# Designing a Nanobody Loop Against a Mixed Strand Surface

How does a binder hold a surface that is greasy in one patch, charged in the next, and lined with strand backbone that wants hydrogen-bond partners? That is the problem posed here by a methyltransferase from *Paraburkholderia*, of which the chain shown may be one domain. The binder is a nanobody.

Target: MKDGQIDANLRALYRALRPGGILGVEEHRARPGTALQQMIDTGYVTKDYVIEHAKAAGFTLSGRSEINADTRDTKDYPHGVWSLPSTYTGGDVDRARYAAIGESDRMTLKFVKAQ

Starting nanobody: QVQLVESGGGSVQAGGSLRLSCAASGNISNIILYGWFRQAPGKEREGVAALIYRPGATYYADSVKGRFTVSLDNAKNTVYLQMNSLKPEDTALYYCAAKEPGAIYVDPVNMEEAYWGQGTQVTVSA

Computed backbone of the complex, before any changes:
């Protein structure tokens, strides 16, 4: 995920949504404080980064949920989030460990385009 | 890679019902949203219904609310669109779509960076 693309994508979505429209985000969650380059390299993004950029695009945060959280995801893999199922970028290396983790830890956020 | 194959399209008279199926295969463990879209001749593709896998929330276009129901059978990795009280204006090519983690959009339903099926034709006669 690239920083410049997220801003451009969010601005385009803001323009396309009707007033009152809903933007939901379910995304691979990095630990708080993760540096931008590490987010790019691993495919995990911090919740604060997503909130900051969505607000900059004009959205208002209207909800959040931990329904997609996964405490087993340690987020420290050689191939980033792509180490996990079903991508398995590392192939057979540590495959049983990644299978036991399953899905990544994910934020679940709801934003609205104000009237 | 994710593969989506629609089926269940056909011809029906107004007031009738059809059930569309979308079988998903491949690397589907990351899919967070399934959607149904349609495109009538000379019109832009429009979102019809969407299901967010977890928590199971559903969304419908105003034109189909109360008549269409989207559902997921996890055991079969198959998404369904039950279409009741069909009208001639529901005539279209219907597509299944699936999305991996990222932004999810409602009103209009948006499936940027989605996987798409080939479509199945639904024709509703007056």
């Amino acid at each position: 995920m690239k920083d410049g693309q997220i801003d451009a994508n969010l601005r385009a979505l803001y323009r396309a949504l009707r007033p009152g429209g809903i933007l939901g985000v379910e995304e691979h969650r990095a630990r708080p404080g993760t540096a931008l380059q590490q987010m790019i390299d691993t495919g995990y993004v911090t919740k604060d980064y997503v909130i900051e950029h969505a607000k900059a695009a004009g959205f208002t945060l209207s909800g959040r949920s931990e329904i997609n959280a996964d405490t087993r995801d340690t987020k420290d893999y050689p191939h980033g989030v792509w180490s996990l199922p079903s991508t398995y970028t590392g192939g057979d290396v540590d495959r049983a460990r990644y299978a036991a983790i399953g899905e990544s830890d994910r934020m679940t956020l709801k934003f609205v385009k104000a009237q | 890679q994710v593969q989506l194959v629609e089926s269940g399209g056909g011809s029906v008279q107004a007031g009738g019902s059809l059930r569309l199926s979308c079988a998903a295969s491949g690397n589907i463990s990351n899919i967070i949203l399934y959607g149904w879209f349609r495109q009538a001749p000379g019109k832009e593709r429009e979102g019809v219904a969407a299901l967010i896998y977890r928590p199971g929330a559903t969304y419908y276009a105003d034109s189909v609310k109360g008549r269409f129901t989207v559902s997921l059978d996890n055991a079969k990795n198959t998404v369904y669109l039950q279409m009741n009280s069909l009208k001639p204006e529901d005539t279209a090519l219907y597509y299944c779509a699936a999305k991996e983690p990222g932004a999810i959009y409602v009103d209009p339903v948006n499936m940027e960076e989605a996987y798409w099926g080939q479509g199945t034709q639904v024709t509703v006669s007056a």

Residues are numbered sequentially along each chain, not by an antibody scheme. Every structure and every outcome below is a computer estimate; nothing has been measured.

On the target, L13, L17 and L23 offer a hydrophobic patch, E26, E27, E103, R18 and R106 bring charge, and S86 sits in a polar loop. The starting nanobody's CDR3 runs along the target strand, with backbone-to-backbone hydrogen bonds from G102, V106 and I104 to target E26, I22 and G24. CDR1 and CDR2 cover the polar and charged side. Each design below changes the incumbent, the best design so far, and replaces it only if it ranks better.

## N30R

N30 lies in CDR1 of the nanobody. What does arginine do there?

Predicted binding is sharply reduced, and the incumbent stays. The asparagine hydrogen-bonds to target R106; with arginine, the model finds no placement it can trust. A likely reason is charge: a positive side chain now faces a positive target residue, where a neutral polar one served.

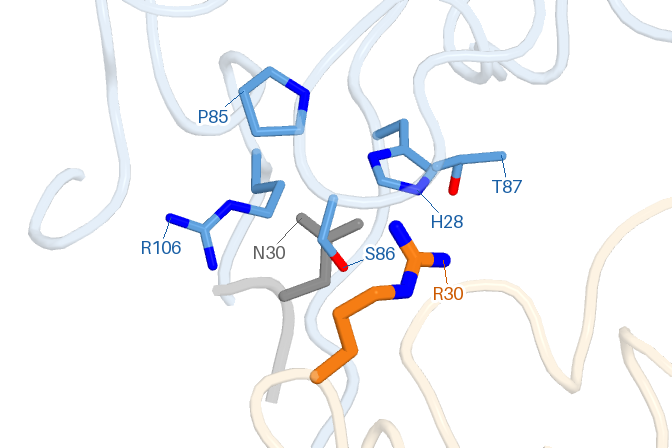
Close-up of N30R, with the old side chain gray, the new one orange and target residues H28, P85, S86, T87 and R106 blue. In every panel, a dashed line is a polar contact in that particular model; some don't hold up in repeat predictions, and the text doesn't count them.

## P101S with A103F

Both positions are in CDR3. How does the incumbent fare when P101 becomes serine and A103 becomes phenylalanine?

Predicted binding falls steeply, so neither substitution is carried forward. P101 rests against target E27, H28 and R106, while A103 makes only light contact with L13, L23, G24 and V25. The new complex has no dependable pose, and the pair alone cannot say which substitution matters.

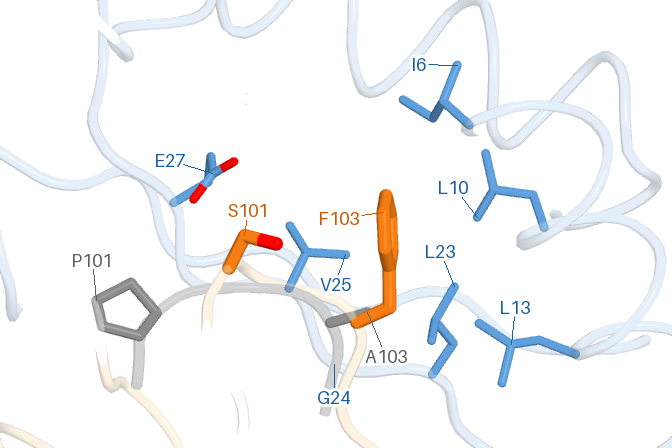
Close-up of P101S and A103F, with target residues including L13, L23, G24, V25 and E27 drawn.

## P101S

What if serine replaces P101 and A103 is left alone?

The predicted loss is again large, and the incumbent is unchanged. This substitution is therefore damaging by itself, although A103F may add harm of its own. Serine is smaller and more polar than proline, so it probably cannot fill the same space against target E27, H28 and R106. No reliable pose is available to show what it does instead.

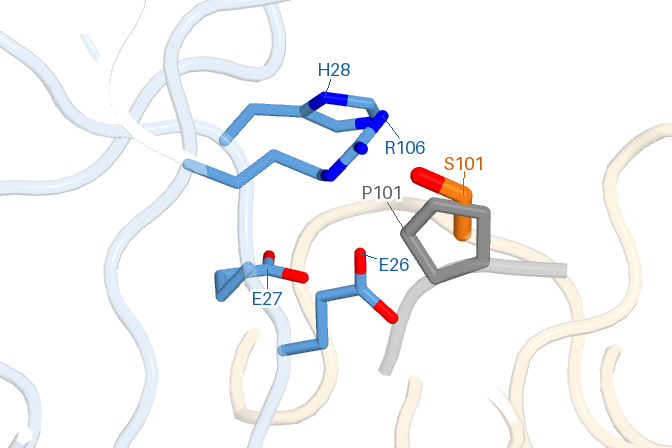
Close-up of P101S, with target residues E26, E27, H28 and R106 drawn.

## N27S with I32N

Here two CDR1 residues change together: N27 to serine and I32 to asparagine. Does the loop still do its work?

Predicted binding is much reduced, and the incumbent keeps its place. N27 lies against target S86, and I32 sets its hydrophobic side chain against E26, presumably along the carbon part of that residue. Asparagine is polar and gives up that greasy surface, which may be the costlier change, but the two are never separated. The variant's own contacts cannot be read with confidence.

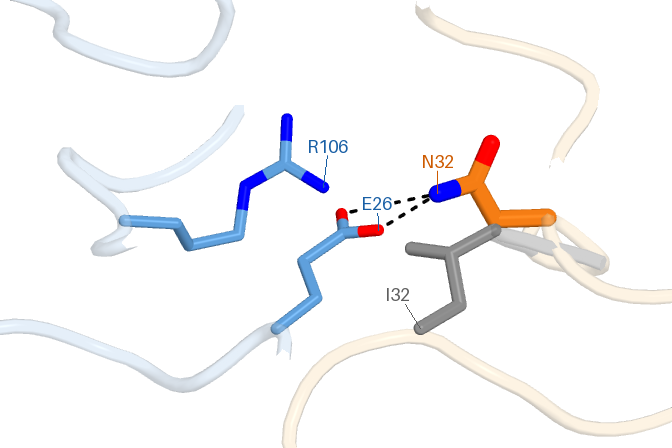
Close-up of I32N, with target residues E26 and R106 drawn.

## V106G

V106 sits in the middle of CDR3. What happens when its side chain is removed?

Predicted binding drops heavily, and the valine stays. V106 pairs with target I22 through backbone hydrogen bonding and also covers it with its side chain. Glycine could in principle keep the first, but it has no side chain for the second; that missing hydrophobic contact is the probable cost. The model does not place the variant securely.

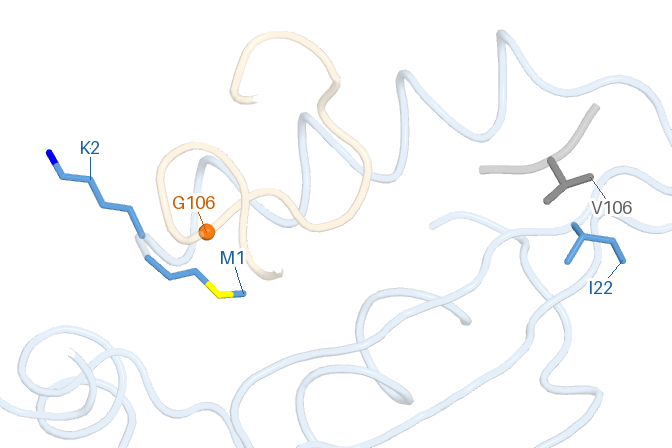
Close-up of V106G, the variant laid onto the earlier design's pose, with target residues M1, K2 and I22 drawn.

## P101S with P108G

Two CDR3 prolines change at once, P101 to serine and P108 to glycine. How does the pair rank?

Far below the incumbent, with predicted binding greatly reduced. P101 has its contacts with target E27, H28 and R106, and P108 touches L17. Since P101S is damaging alone, it is enough to account for this result, which leaves P108G unjudged. Once more, the predicted pose is too uncertain to interpret.

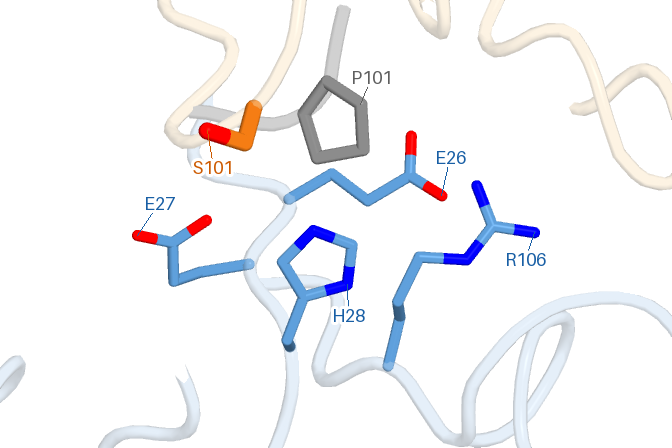
Close-up of P101S, with target residues E26, E27, H28 and R106 drawn.

## I104Y

I104 is a CDR3 residue beside the target strand. Can a larger, aromatic side chain replace it?

Yes: predicted binding is improved, and the design with Y104 becomes the incumbent. Position 104 itself looks much the same, still pairing with G24 through the backbone and resting against it. The visible gain is next door, where the side chain of Y105 now hydrogen-bonds to the backbone of target L13. That may contribute, but the contacts do not fully explain the improvement.

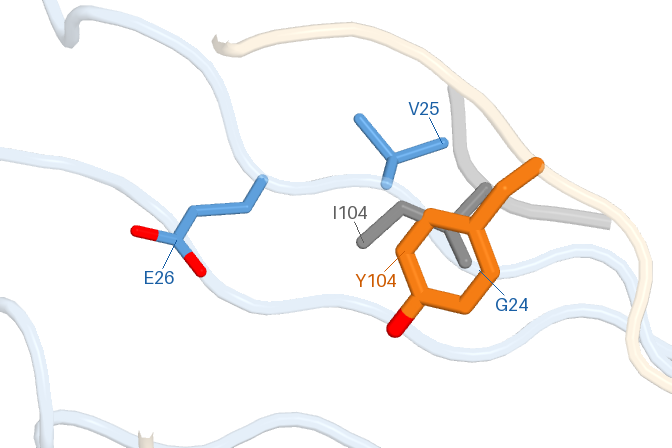
Close-up of I104Y, with target residues G24, V25 and E26 drawn.

## G102E with Y105S

In the new incumbent, G102 becomes glutamate and Y105 becomes serine, both in CDR3. What is the effect?

Predicted binding is strongly reduced, and both substitutions are dropped. G102 pairs with target E26 through the backbone; Y105 hydrogen-bonds to the backbone of L13 and covers L13, A16, L17 and L23. Glutamate would bring a negative charge near E26 and E27, a plausible source of trouble, but this pair cannot divide the blame. No trustworthy pose emerges.

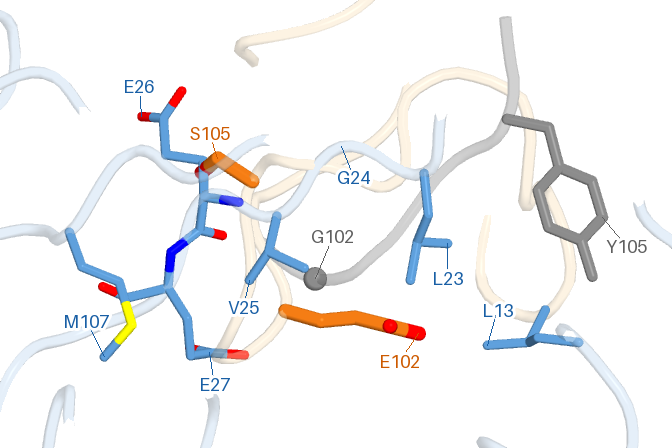
Close-up of G102E and Y105S, the variant laid onto the earlier design's pose, with target residues including L13, L23, E26 and E27 drawn.

## V106F

Glycine has been tried at V106. What about phenylalanine, which is larger than valine?

Predicted binding is again far lower, and V106 remains. The valine both pairs with and covers target I22. Phenylalanine is hydrophobic too, so greasiness alone is not what counts; with glycine also failing, the simplest inference is that size matters in both directions. The model offers no secure view of the new ring.

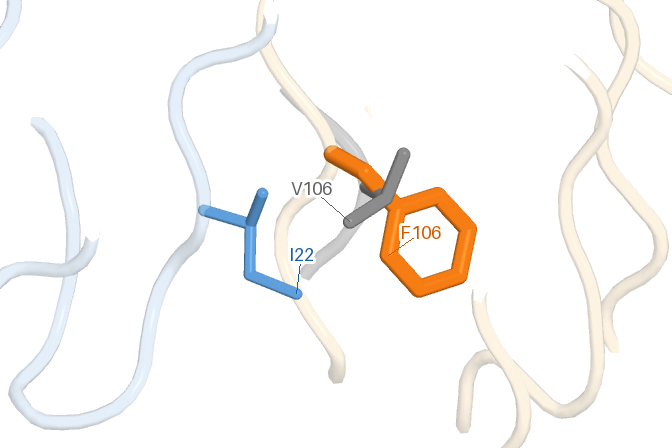
Close-up of V106F, with target residue I22 drawn.

## P108G

P108 now changes to glycine on its own. What does the incumbent gain or lose?

It gains: predicted binding is improved, and G108 is carried forward. In this incumbent P108 only grazes target R18, and G108 has no lasting contact, so little is given up. Elsewhere A103 now rests against L23. That contact is small, and why the design ranks better is not clear from contacts alone.

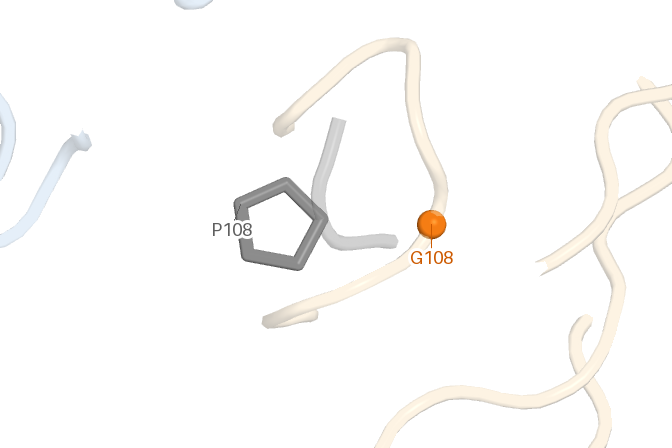
Close-up of P108G, the old binder laid onto the new pose, with no target residue close enough to be drawn.

## G102H

What if G102 takes a histidine side chain?

Predicted binding collapses relative to the incumbent, which keeps its glycine. G102 makes backbone hydrogen bonds to target E26 and E27. Histidine is much bulkier, and the close backbone approach probably leaves little room for it. The variant has no pose firm enough to confirm this.

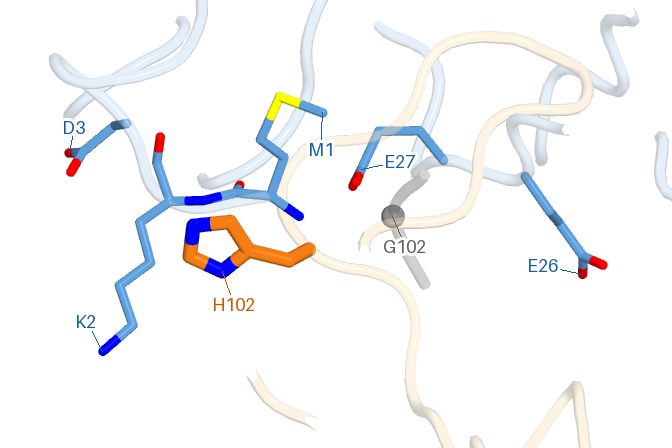
Close-up of G102H, the variant laid onto the earlier design's pose, with target residues M1, K2, D3, E26 and E27 drawn.

## Y105D

Y105 becomes aspartate, with nothing else altered. How does the design respond?

Badly: predicted binding is greatly reduced, and the incumbent stands. The tyrosine lies over target L13, L17 and L23 and hydrogen-bonds to the backbone of L13. Aspartate would put a negative charge among leucines, a poor match for a hydrophobic patch and the likely reason for the loss. Its actual placement is unresolved.

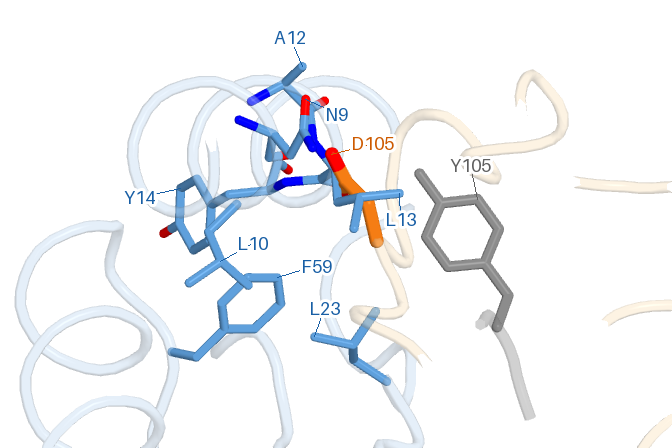
Close-up of Y105D, the variant laid onto the earlier design's pose, with target residues including L13 and L23 drawn.

## S29L with Y105A

S29 in CDR1 becomes leucine, and Y105 in CDR3 becomes alanine. Where does this pair land?

Above the incumbent: predicted binding is improved, and both substitutions are kept. S29 gives up its hydrogen bonds to target S86, while L29 rests against P85 and E103. A105 keeps only L17 of the tyrosine's contacts, and A103 and Y104 lose theirs with L23 and V25. Fewer contacts with a better rank is a puzzle the contacts do not solve, nor do they show which substitution helps. Still, a small neutral residue at 105 is tolerated here.

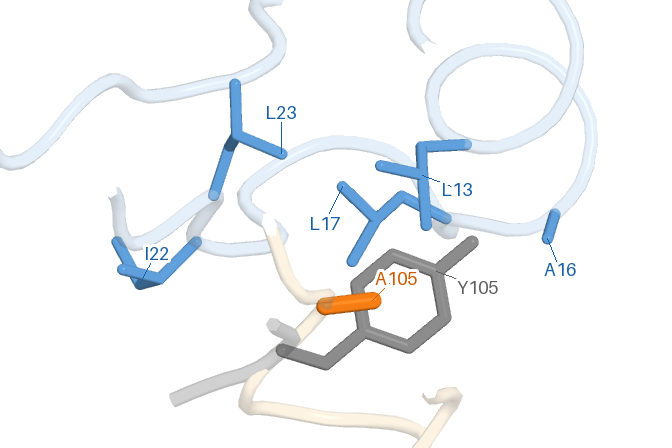
Close-up of Y105A, with target residues L13, A16, L17, I22 and L23 drawn.

## R54M with Y104I

R54 in CDR2 becomes methionine, while Y104 returns to the original isoleucine. What follows?

A large drop in predicted binding, and the incumbent is retained. R54 forms a salt bridge with target E103, hydrogen-bonds to N68 and covers I67, despite lying near the like-charged R106. Methionine has no charge to offer E103, so its loss is a reasonable suspect. Isoleucine at 104 was workable in the starting design, but the surroundings have changed and the two effects are not isolated. The pose is not reliable.

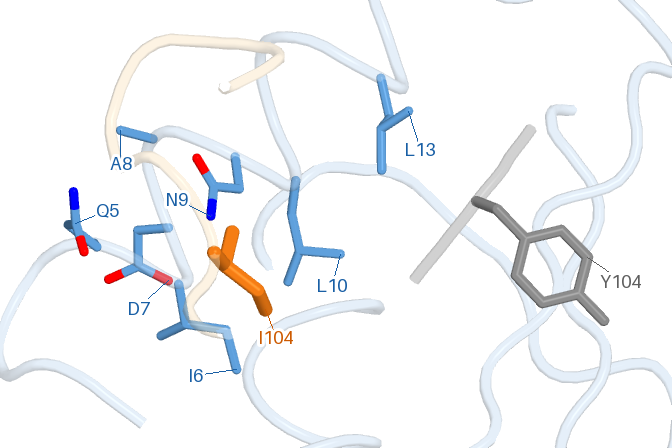
Close-up of Y104I, the variant laid onto the earlier design's pose, with target residues including N9, L10 and L13 drawn.

## L29G with E100H

Finally for CDR1, L29 becomes glycine, alongside E100 to histidine in CDR3. Does the incumbent change?

It does: predicted binding is improved, and both substitutions are adopted. L29 leaves P85 and E103, and the backbone of G29 hydrogen-bonds to target S86. Nearby, N27 gains hydrogen bonds to S86 and T87, and N30 gains one to T87. Perhaps the smaller residue lets the loop meet this polar patch more closely. Position 100 has no steady target contact before or after, so any contribution from H100 is unexplained.

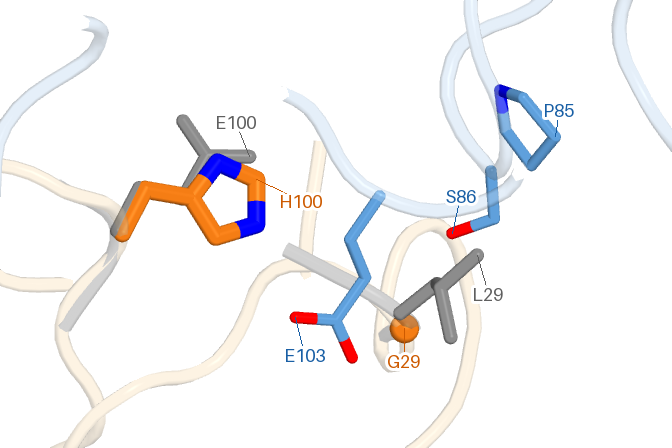
Close-up of L29G and E100H, with target residues P85, S86 and E103 drawn.

## The best design

This last incumbent is the overall best, ranked far above the starting nanobody, with a confidently predicted interface. It carries L29G's glycine, H100, Y104, A105 and G108.

Final nanobody: QVQLVESGGGSVQAGGSLRLSCAASGNIGNIILYGWFRQAPGKEREGVAALIYRPGATYYADSVKGRFTVSLDNAKNTVYLQMNSLKPEDTALYYCAAKHPGAYAVDGVNMEEAYWGQGTQVTVSA

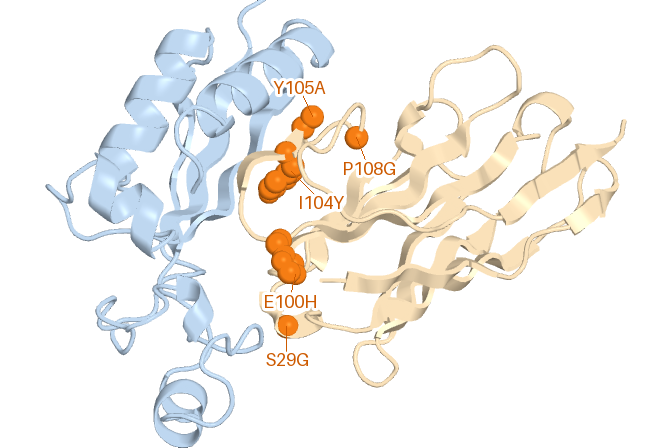
The whole final complex, with the target pale blue, the binder pale orange and the side chains that differ from the start shown as orange spheres.

## What this target wants from a binder

The predictions favor a CDR3 that pairs with the target strand through its backbone at G102, Y104 and V106, meeting E26, G24 and I22. Keep glycine at 102: histidine fails alone, and glutamate fails in a pair. Keep valine at 106, since both a smaller and a larger residue lose heavily. P101 should stay proline against H28 and R106. Tyrosine is favored over isoleucine at 104, and glycine over proline at 108.

Facing the leucines, position 105 should avoid negative charge. Alanine is acceptable there, though its benefit was seen only together with S29L.

In CDR1, small polar residues at 27 and 30 suit S86, T87 and R106, and arginine at 30 is to be avoided. Glycine at 29 looks favorable, with the doubt that E100H came with it. I32 offers a hydrophobic contact to E26 that is probably worth keeping. In CDR2, R54 answers E103 with the opposite charge, and the evidence for keeping it is suggestive because its replacement was tested only in a pair.

P55, V109, E112 and E113 also touch the target in the final model, but no substitution tests them.